# Mutational analysis of a nanobody against a transglycosylase SLT domain

The target was a transglycosylase SLT domain-containing protein from Burkholderiaceae.

Target sequence: MEDQGFEACVVQAEAKYAVPSCILRAVHEVESSGNLNPGIVRSNRNGTKDYGVTQINTVWTNYFQRNFGISASQFANNACLAVNGAAYIIRYEINASGDFWTGVGRYHSRTPGEHDRYVRKVATQAQRFGCLIR

Starting nanobody, numbered sequentially: QLQLVESGGGLVQAGGSLRLSCTASGSALLMGWFRQGPGKEREFVAYINLSDGSTYYADSVKGRFTISRDNAKNTLYLQMNSLKSEDTAVYYCAASLDGNLIYYDVWGKGTRVTVSS

Predicted structure:
């Protein structure tokens, strides 16, 4: 039942959100080079911040604060929470767009050029983690 | 499987109080209350982390509602004070077996609270 390590968190997030574990691992690699250290926060030029090992943006941490009572600091300091947050966001965006890769890209950006570059990065890493990507 | 049964809902005047209960048939690491008002999406009310006792509240209820747990009775409570008409909703108890803060594995059927003027 309890999460005993980061790998268990990834497997549980896959089961809970129907986002393949290879995609979650790829996003983790793209966002922080697979870092597990607490306290990762990066500032964006538009005044927002990205929190934790999966770099969850202020727009989403505000959503999680309002809808689940979860602070941005908790995302920054908890790798398991960060991967579960990423899985939630990706599932939300997949459902909202009706398309798997559109949803994955929206984790990063809705801007077409940035979206497509992100999708390519994630797809490349996902192949290394065992996804079969065309 | 864990089952959650809410009780304590009813009709109450604005400014009044109610206490909701949620009896659990098993263990969880985190429990919370959610509510769904007429024509609205379900929204967060409060949660308690059962491992360390920490609590968190939606801004709309902070200072008026209190979440608590009686471990001996395996029962979660929501004390609702200074009730307003916008608190009218079906209130759901939910549990996260592994303490996941954004995925609740088990949901109760809900208990209705109506706040009248």
């Amino acid at each position: 039942m309890e999460d005993q390590g980061f790998e268990a968190c990834v497997v549980q997030a896959e089961a809970k959100y129907a986002v393949p574990s290879c995609i979650l691992r790829a996003v983790h690699e793209v966002e922080s080079s697979g870092n597990l250290n607490p306290g990762i926060v990066r500032s964006n030029r538009n005044g927002t911040k990205d929190y934790g090992v999966t770099q969850i943006n202020t727009v989403w941490t505000n959503y999680f604060q309002r809808n689940f009572g979860i602070s941005a600091s908790q995302f920054a300091n908890n790798a398991c929470l960060a991967v579960n947050g990423a899985a939630y966001i990706i599932r939300y965006e997949i459902n909202a767009s009706g398309d798997f890769w559109t949803g994955v890209g929206r984790y990063h950006s809705r801007t077409p050029g940035e979206h497509d570059r992100y999708v390519r990065k994630v797809a490349t890493q996902a192949q290394r983690f065992g996804c079969l990507i065309r | 499987q864990l089952q959650l049964v809410e009780s304590g809902g009813g009709l109450v005047q604005a400014g009044g109080s109610l206490r909701l209960s949620c009896t659990a048939s098993g263990s969880a690491l985190l429990m919370g209350w959610f509510r769904q008002g007429p024509g609205k999406e379900r929204e967060f009310v409060a949660y308690i982390n059962l491992s360390d006792g920490s609590t968190y509240y939606a801004d709309s209820v902070k200072g008026r509602f209190t979440i608590s747990r009686d471990n001996a009775k395996n029962t979660l409570y929501l004390q609702m004070n200074s009730l307003k008409s916008e608190d009218t909703a079906v209130y759901y108890c939910a549990a996260s077996l592994d303490g996941n803060l954004i995925y609740y594995d088990v949901w109760g059927k809900g208990t209705r609270v109506t706040v009248s003027s």

All structures were computed, and every binding outcome is a prediction drawn from them rather than a measurement.

## 1. p.Leu101Pro/p.Tyr103Phe

In the starting binder, Leu101 lay against target Ile70 and Leu81, and Tyr103 against target Lys16 and Tyr17. Together, p.Leu101Pro/p.Tyr103Phe were predicted to favor binding, and this design became the reference.

Both new residues kept the same partners. Binder Tyr47 lost a hydrogen bond to the target Gly69 backbone, while binder Tyr47, Asn100 and Tyr104 gained packing against target Ile70, Asn84 and Phe68, respectively. Proline may have stiffened the binding loop, but neither mutation could be credited individually.

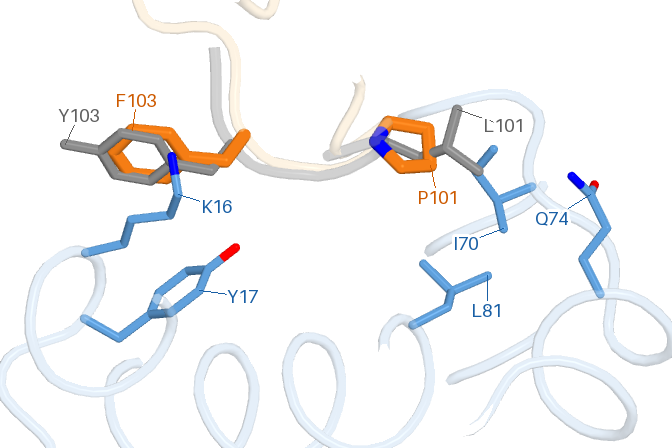
Mutations p.Leu101Pro/p.Tyr103Phe (old side chains gray, new orange) with target Lys16, Tyr17, Ile70 and Leu81 (blue). The close-ups each come from a single predicted structure, whose polar contacts are dashed; the text goes by what most predictions agree on, which may be fewer bonds.

## 2. p.Tyr47His/p.Asp105Tyr

Binder Tyr47 touched target Ile70, and binder Asp105 formed a salt bridge with target Lys16. In the model, p.Tyr47His/p.Asp105Tyr greatly destabilized the complex, and the reference was retained.

No reliable binding mode emerged. Removing a negative charge beside the lysine, or shrinking the ring against the isoleucine, could have been responsible.

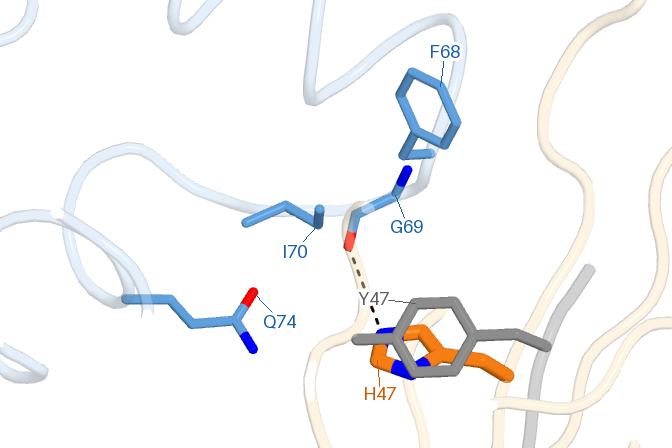
Mutation p.Tyr47His with target Phe68, Gly69, Ile70 and Gln74.

## 3. p.Tyr56Leu/p.Asp98Arg

Binder Tyr56 hydrogen-bonded to target Gln65 and rested on Gly69, while binder Asp98 formed a salt bridge with target Lys16. The binder with p.Tyr56Leu/p.Asp98Arg was a far weaker predicted hit than the reference and was discarded.

Its placement was uncertain. Arginine probably turned attraction to Lys16 into repulsion, and the leucine side chain could not hydrogen-bond.

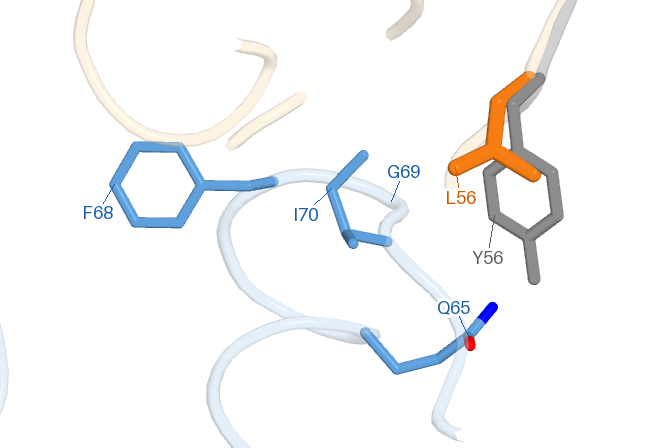
Mutation p.Tyr56Leu, overlaid on the reference pose, with target Gln65 and Gly69.

## 4. p.Tyr56Asn/p.Phe103Gln

The pair p.Tyr56Asn/p.Phe103Gln replaced two binder rings, one contacting target Gln65 and Gly69, the other target Lys16 and Tyr17. Its predicted influence on binding was roughly neutral, and the reference stood.

Binder Asn56 hydrogen-bonded to the Gly69 backbone, and Gln103 still lay against Lys16 and Tyr17. Neither ring appeared essential, although opposing effects might have canceled.

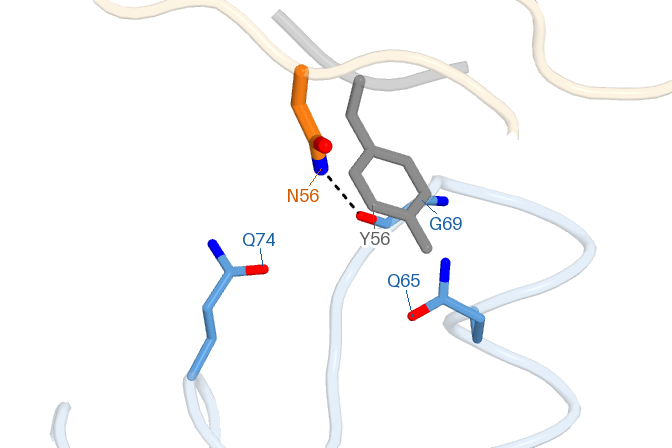
Mutation p.Tyr56Asn with target Gln65, Gly69 and Gln74.

## 5. p.Tyr56Met/p.Phe103Trp

Mutations p.Tyr56Met/p.Phe103Trp again altered the binder residues facing target Gln65 and Gly69, and target Lys16 and Tyr17. They were predicted to destabilize the complex severely and were not kept.

New contacts could not be assigned with confidence. Tryptophan may have been too bulky, or methionine a poor substitute for a hydrogen-bonding side chain.

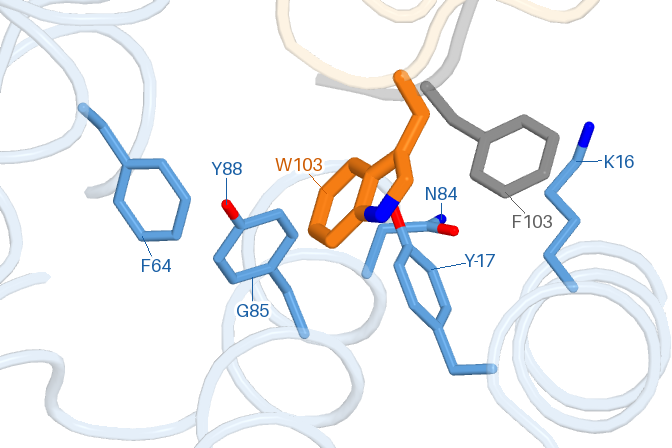
Mutation p.Phe103Trp, overlaid on the reference pose, with target Lys16, Tyr17 and Tyr88.

## 6. p.Asp98Trp/p.Pro101Asn

Binder Asp98 paired with target Lys16, and binder Pro101 sat against target Ile70 and Leu81. With p.Asp98Trp/p.Pro101Asn, the binder was computed to be a much weaker hit, leaving the reference in place.

The model found no convincing orientation. Plausible causes were the loss of the salt bridge and the placement of a polar amide against hydrophobic side chains.

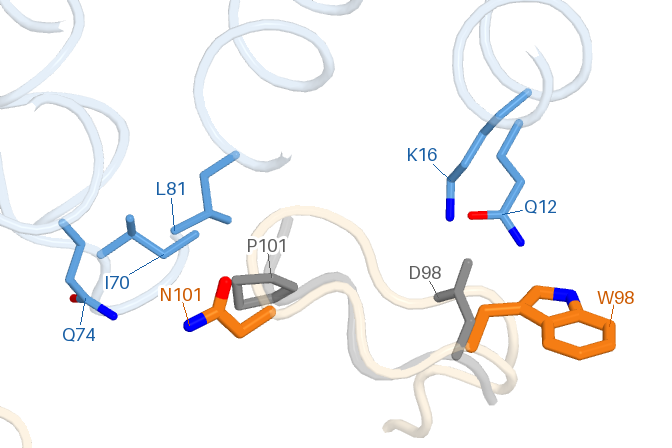
Mutations p.Asp98Trp/p.Pro101Asn with target Lys16, Ile70 and Leu81.

## 7. p.Pro101Ile/p.Ile102Leu

Binder Pro101 contacted target Ile70 and Leu81, and its neighbor Ile102 met target Phe64, Phe68 and Asn84. The combination p.Pro101Ile/p.Ile102Leu strongly disfavored predicted binding and was set aside.

The binder could not be placed reliably. Because both mutations preserved hydrophobicity, side-chain shape or the loss of proline's backbone constraint may have mattered.

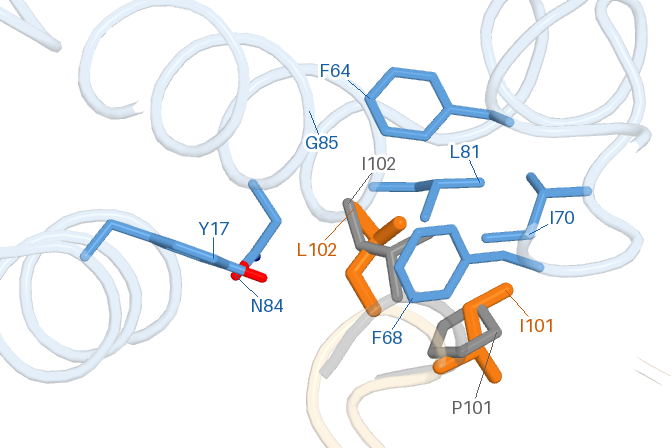
Mutations p.Pro101Ile/p.Ile102Leu with target Phe64, Phe68, Ile70 and Leu81.

## 8. p.Tyr56Met/p.Pro101His

Binder Tyr56 engaged target Gln65 and Gly69, while binder Pro101 covered target Ile70 and Leu81. The modeled outcome of p.Tyr56Met/p.Pro101His was a far less stable complex, so the reference remained.

No dependable arrangement was obtained. The larger, more polar histidine may have suited the hydrophobic patch poorly, but methionine, also present in design 5, could equally have contributed.

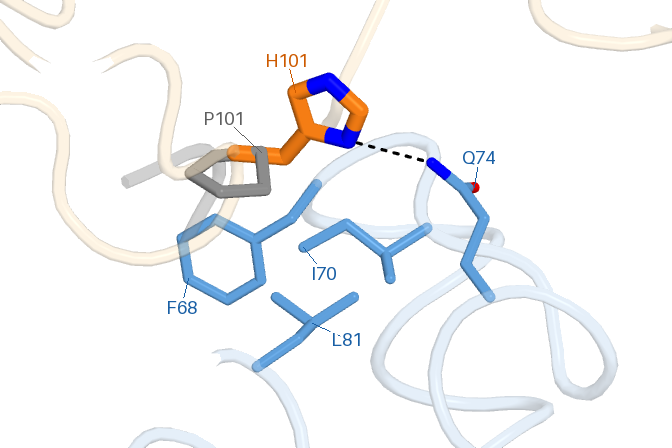
Mutation p.Pro101His with target Phe68, Ile70, Gln74 and Leu81.

## 9. p.Asn49Val/p.Ile102Leu

Binder Asn49 made no persistent target contact, whereas Ile102 touched target Phe64, Phe68 and Asn84. The binder with p.Asn49Val/p.Ile102Leu was a stronger predicted hit and became the reference.

Leu102 kept those partners, added target Ile70, Phe75 and Leu81, and hydrogen-bonded through its backbone to target Tyr17. Binder Tyr56 exchanged target Gln65 and Gly69 for Gln74, and binder Tyr47 lost its packing against Ile70.

Leucine, which branches farther from the backbone, probably fitted this hydrophobic cluster better, although Val49, still without lasting contact, may have helped indirectly. Design 7 also contained Leu102, suggesting that any benefit depended on Pro101, Val49 or both.

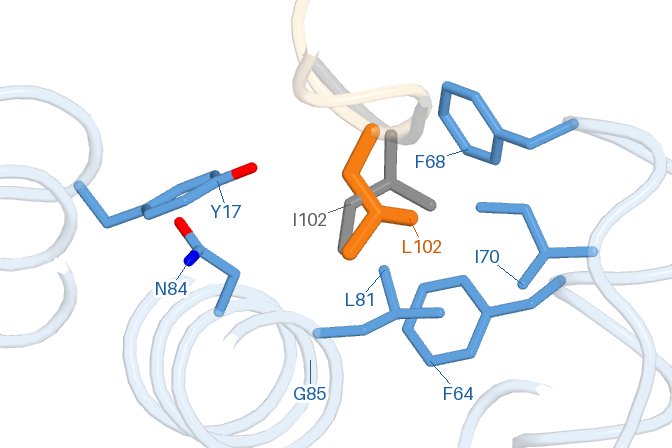
Mutation p.Ile102Leu with target Tyr17, Phe64, Phe68, Ile70, Leu81 and Asn84.

## 10. p.Asn100Val/p.Leu102Phe

Binder Asn100 hydrogen-bonded to target Asn84, and binder Leu102 occupied the cluster around target Phe64, Phe68 and Phe75. Introducing p.Asn100Val/p.Leu102Phe was predicted to disfavor binding heavily, and neither mutation was adopted.

The interface was left unresolved. Valine lacked the hydrogen-bonding amide, and phenylalanine may have overfilled the cluster.

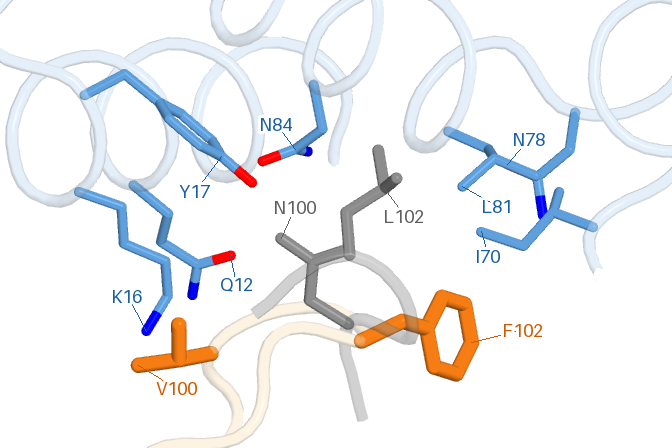
Mutations p.Asn100Val/p.Leu102Phe, overlaid on the reference pose, with target Tyr17, Ile70, Leu81 and Asn84.

## 11. p.Asp98Phe

The single mutation p.Asp98Phe replaced a binder carboxylate paired with target Lys16. It sharply destabilized the modeled complex and was dropped.

No trustworthy binding geometry remained. This design isolated position 98 and suggested that a hydrophobic ring could not stand in for the salt bridge.

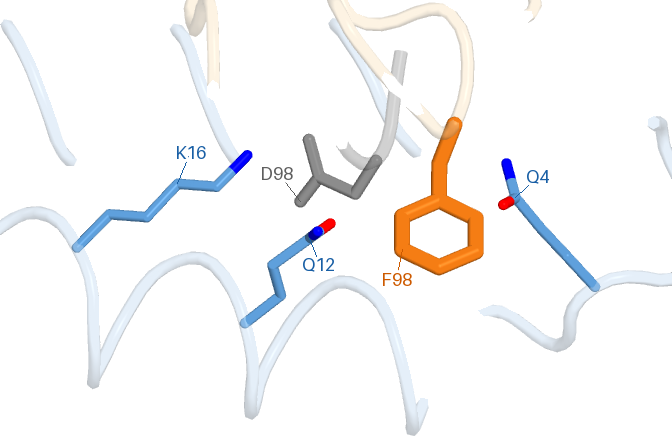
Mutation p.Asp98Phe with target Gln4, Gln12 and Lys16.

## 12. p.Tyr47Phe/p.Asp98Glu

Binder Tyr47 now hydrogen-bonded to target Gln74, and binder Asp98 still bridged to target Lys16. The binder carrying p.Tyr47Phe/p.Asp98Glu was a far weaker predicted hit than the reference, which was kept.

Its position on the target was poorly defined. Although both mutations were conservative, the missing hydroxyl or the longer acidic side chain may have disrupted a geometrically demanding polar contact.

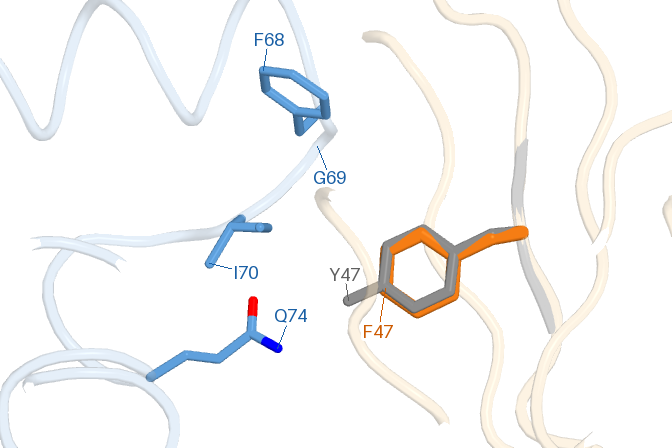
Mutation p.Tyr47Phe, overlaid on the reference pose, with target Gly69, Ile70 and Gln74.

## 13. p.Tyr56Ser

Binder Tyr56 leaned against target Gln74. On its own, p.Tyr56Ser favored predicted binding, and this design became the reference.

Ser56 hydrogen-bonded to the backbone of target Gly69, as Asn56 had in design 4. A short polar side chain apparently suited this target loop, where glycine leaves the main chain accessible.

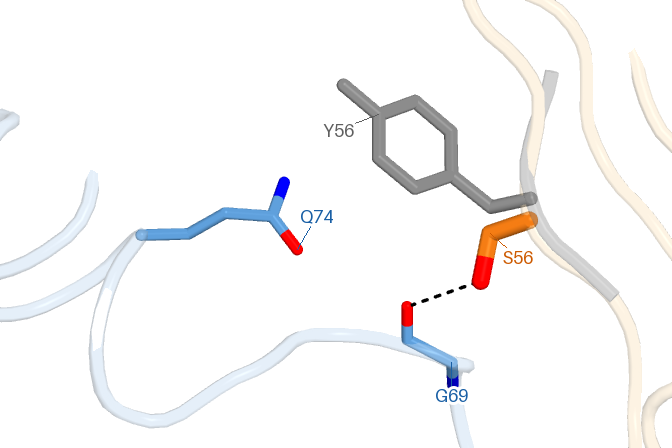
Mutation p.Tyr56Ser with target Gly69 and Gln74.

## 14. p.Pro101Lys/p.Phe103Tyr

Binder Pro101 adjoined target Ile70 and Leu81, and binder Phe103 lay along target Lys16 and Tyr17. The computed outcome of p.Pro101Lys/p.Phe103Tyr was a greatly destabilized complex, and the reference was unchanged.

Lys101 retained Ile70 but lost Leu81, whereas Tyr103 kept both partners. A flexible, charged side chain probably matched the hydrophobic patch poorly, although this design alone could not separate the mutations.

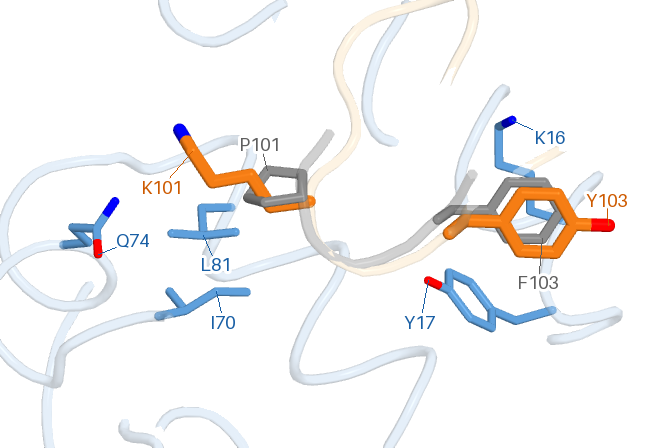
Mutations p.Pro101Lys/p.Phe103Tyr with target Lys16, Tyr17, Ile70 and Leu81.

## 15. p.Phe103Tyr

Mutation p.Phe103Tyr restored a hydroxyl to the binder ring contacting target Lys16 and Tyr17. The resulting binder was predicted to be a comparable hit to the reference and did not replace it.

Tyr103 kept Lys16 but no longer touched Tyr17. The hydroxyl seemed to matter little, which pointed to position 101 as the main source of the loss in design 14, and possibly of the gain in design 1.

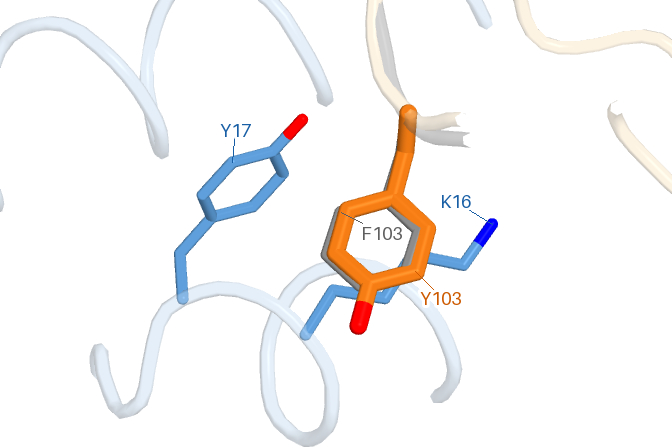
Mutation p.Phe103Tyr with target Lys16 and Tyr17.

## Final design and target preferences

Design 13 was the best overall, carrying p.Asn49Val/p.Tyr56Ser/p.Leu101Pro/p.Ile102Leu/p.Tyr103Phe. Its interface was modeled with confidence, and its predicted binding was far better than that of the starting nanobody.

Final sequence: QLQLVESGGGLVQAGGSLRLSCTASGSALLMGWFRQGPGKEREFVAYIVLSDGSTSYADSVKGRFTISRDNAKNTLYLQMNSLKSEDTAVYYCAASLDGNPLFYDVWGKGTRVTVSS

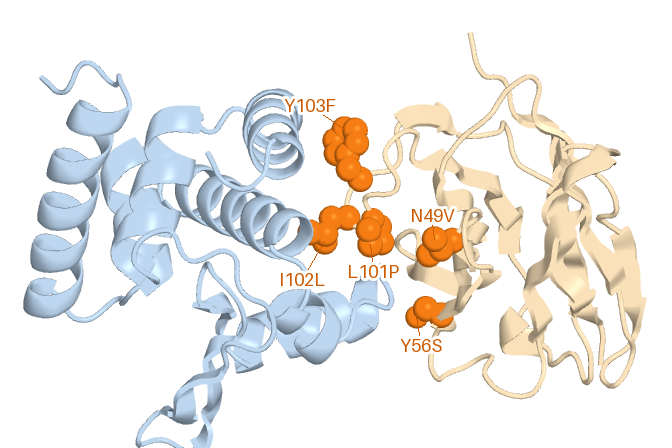
The final complex, with the target pale blue, the binder pale orange and side chains differing from the start as orange spheres.

The predictions favored a closely fitting hydrophobic center, with binder Pro101 against target Ile70 and Leu81, and binder Leu102, accompanied by Val49, reaching target Phe64, Phe68 and Phe75. Binder position 103, beside target Lys16 and Tyr17, was more permissive, accepting phenylalanine, tyrosine or, alongside Asn56, glutamine.

Around this center, the models favored polar pairings of binder Asp98, Asn100, Tyr47 and Ser56 with target Lys16, Asn84, Gln74 and the Gly69 backbone, respectively. Binder Phe44 covered target Asn67 to Gly69 but was never varied.

The predictions argued most consistently against replacing binder Asp98 or Pro101. They also cautioned against larger rings at 102 or 103, leucine or methionine at 56, and replacing Tyr47, Asn100 or Asp105, although all these warnings except that for p.Asp98Phe rested on paired mutations.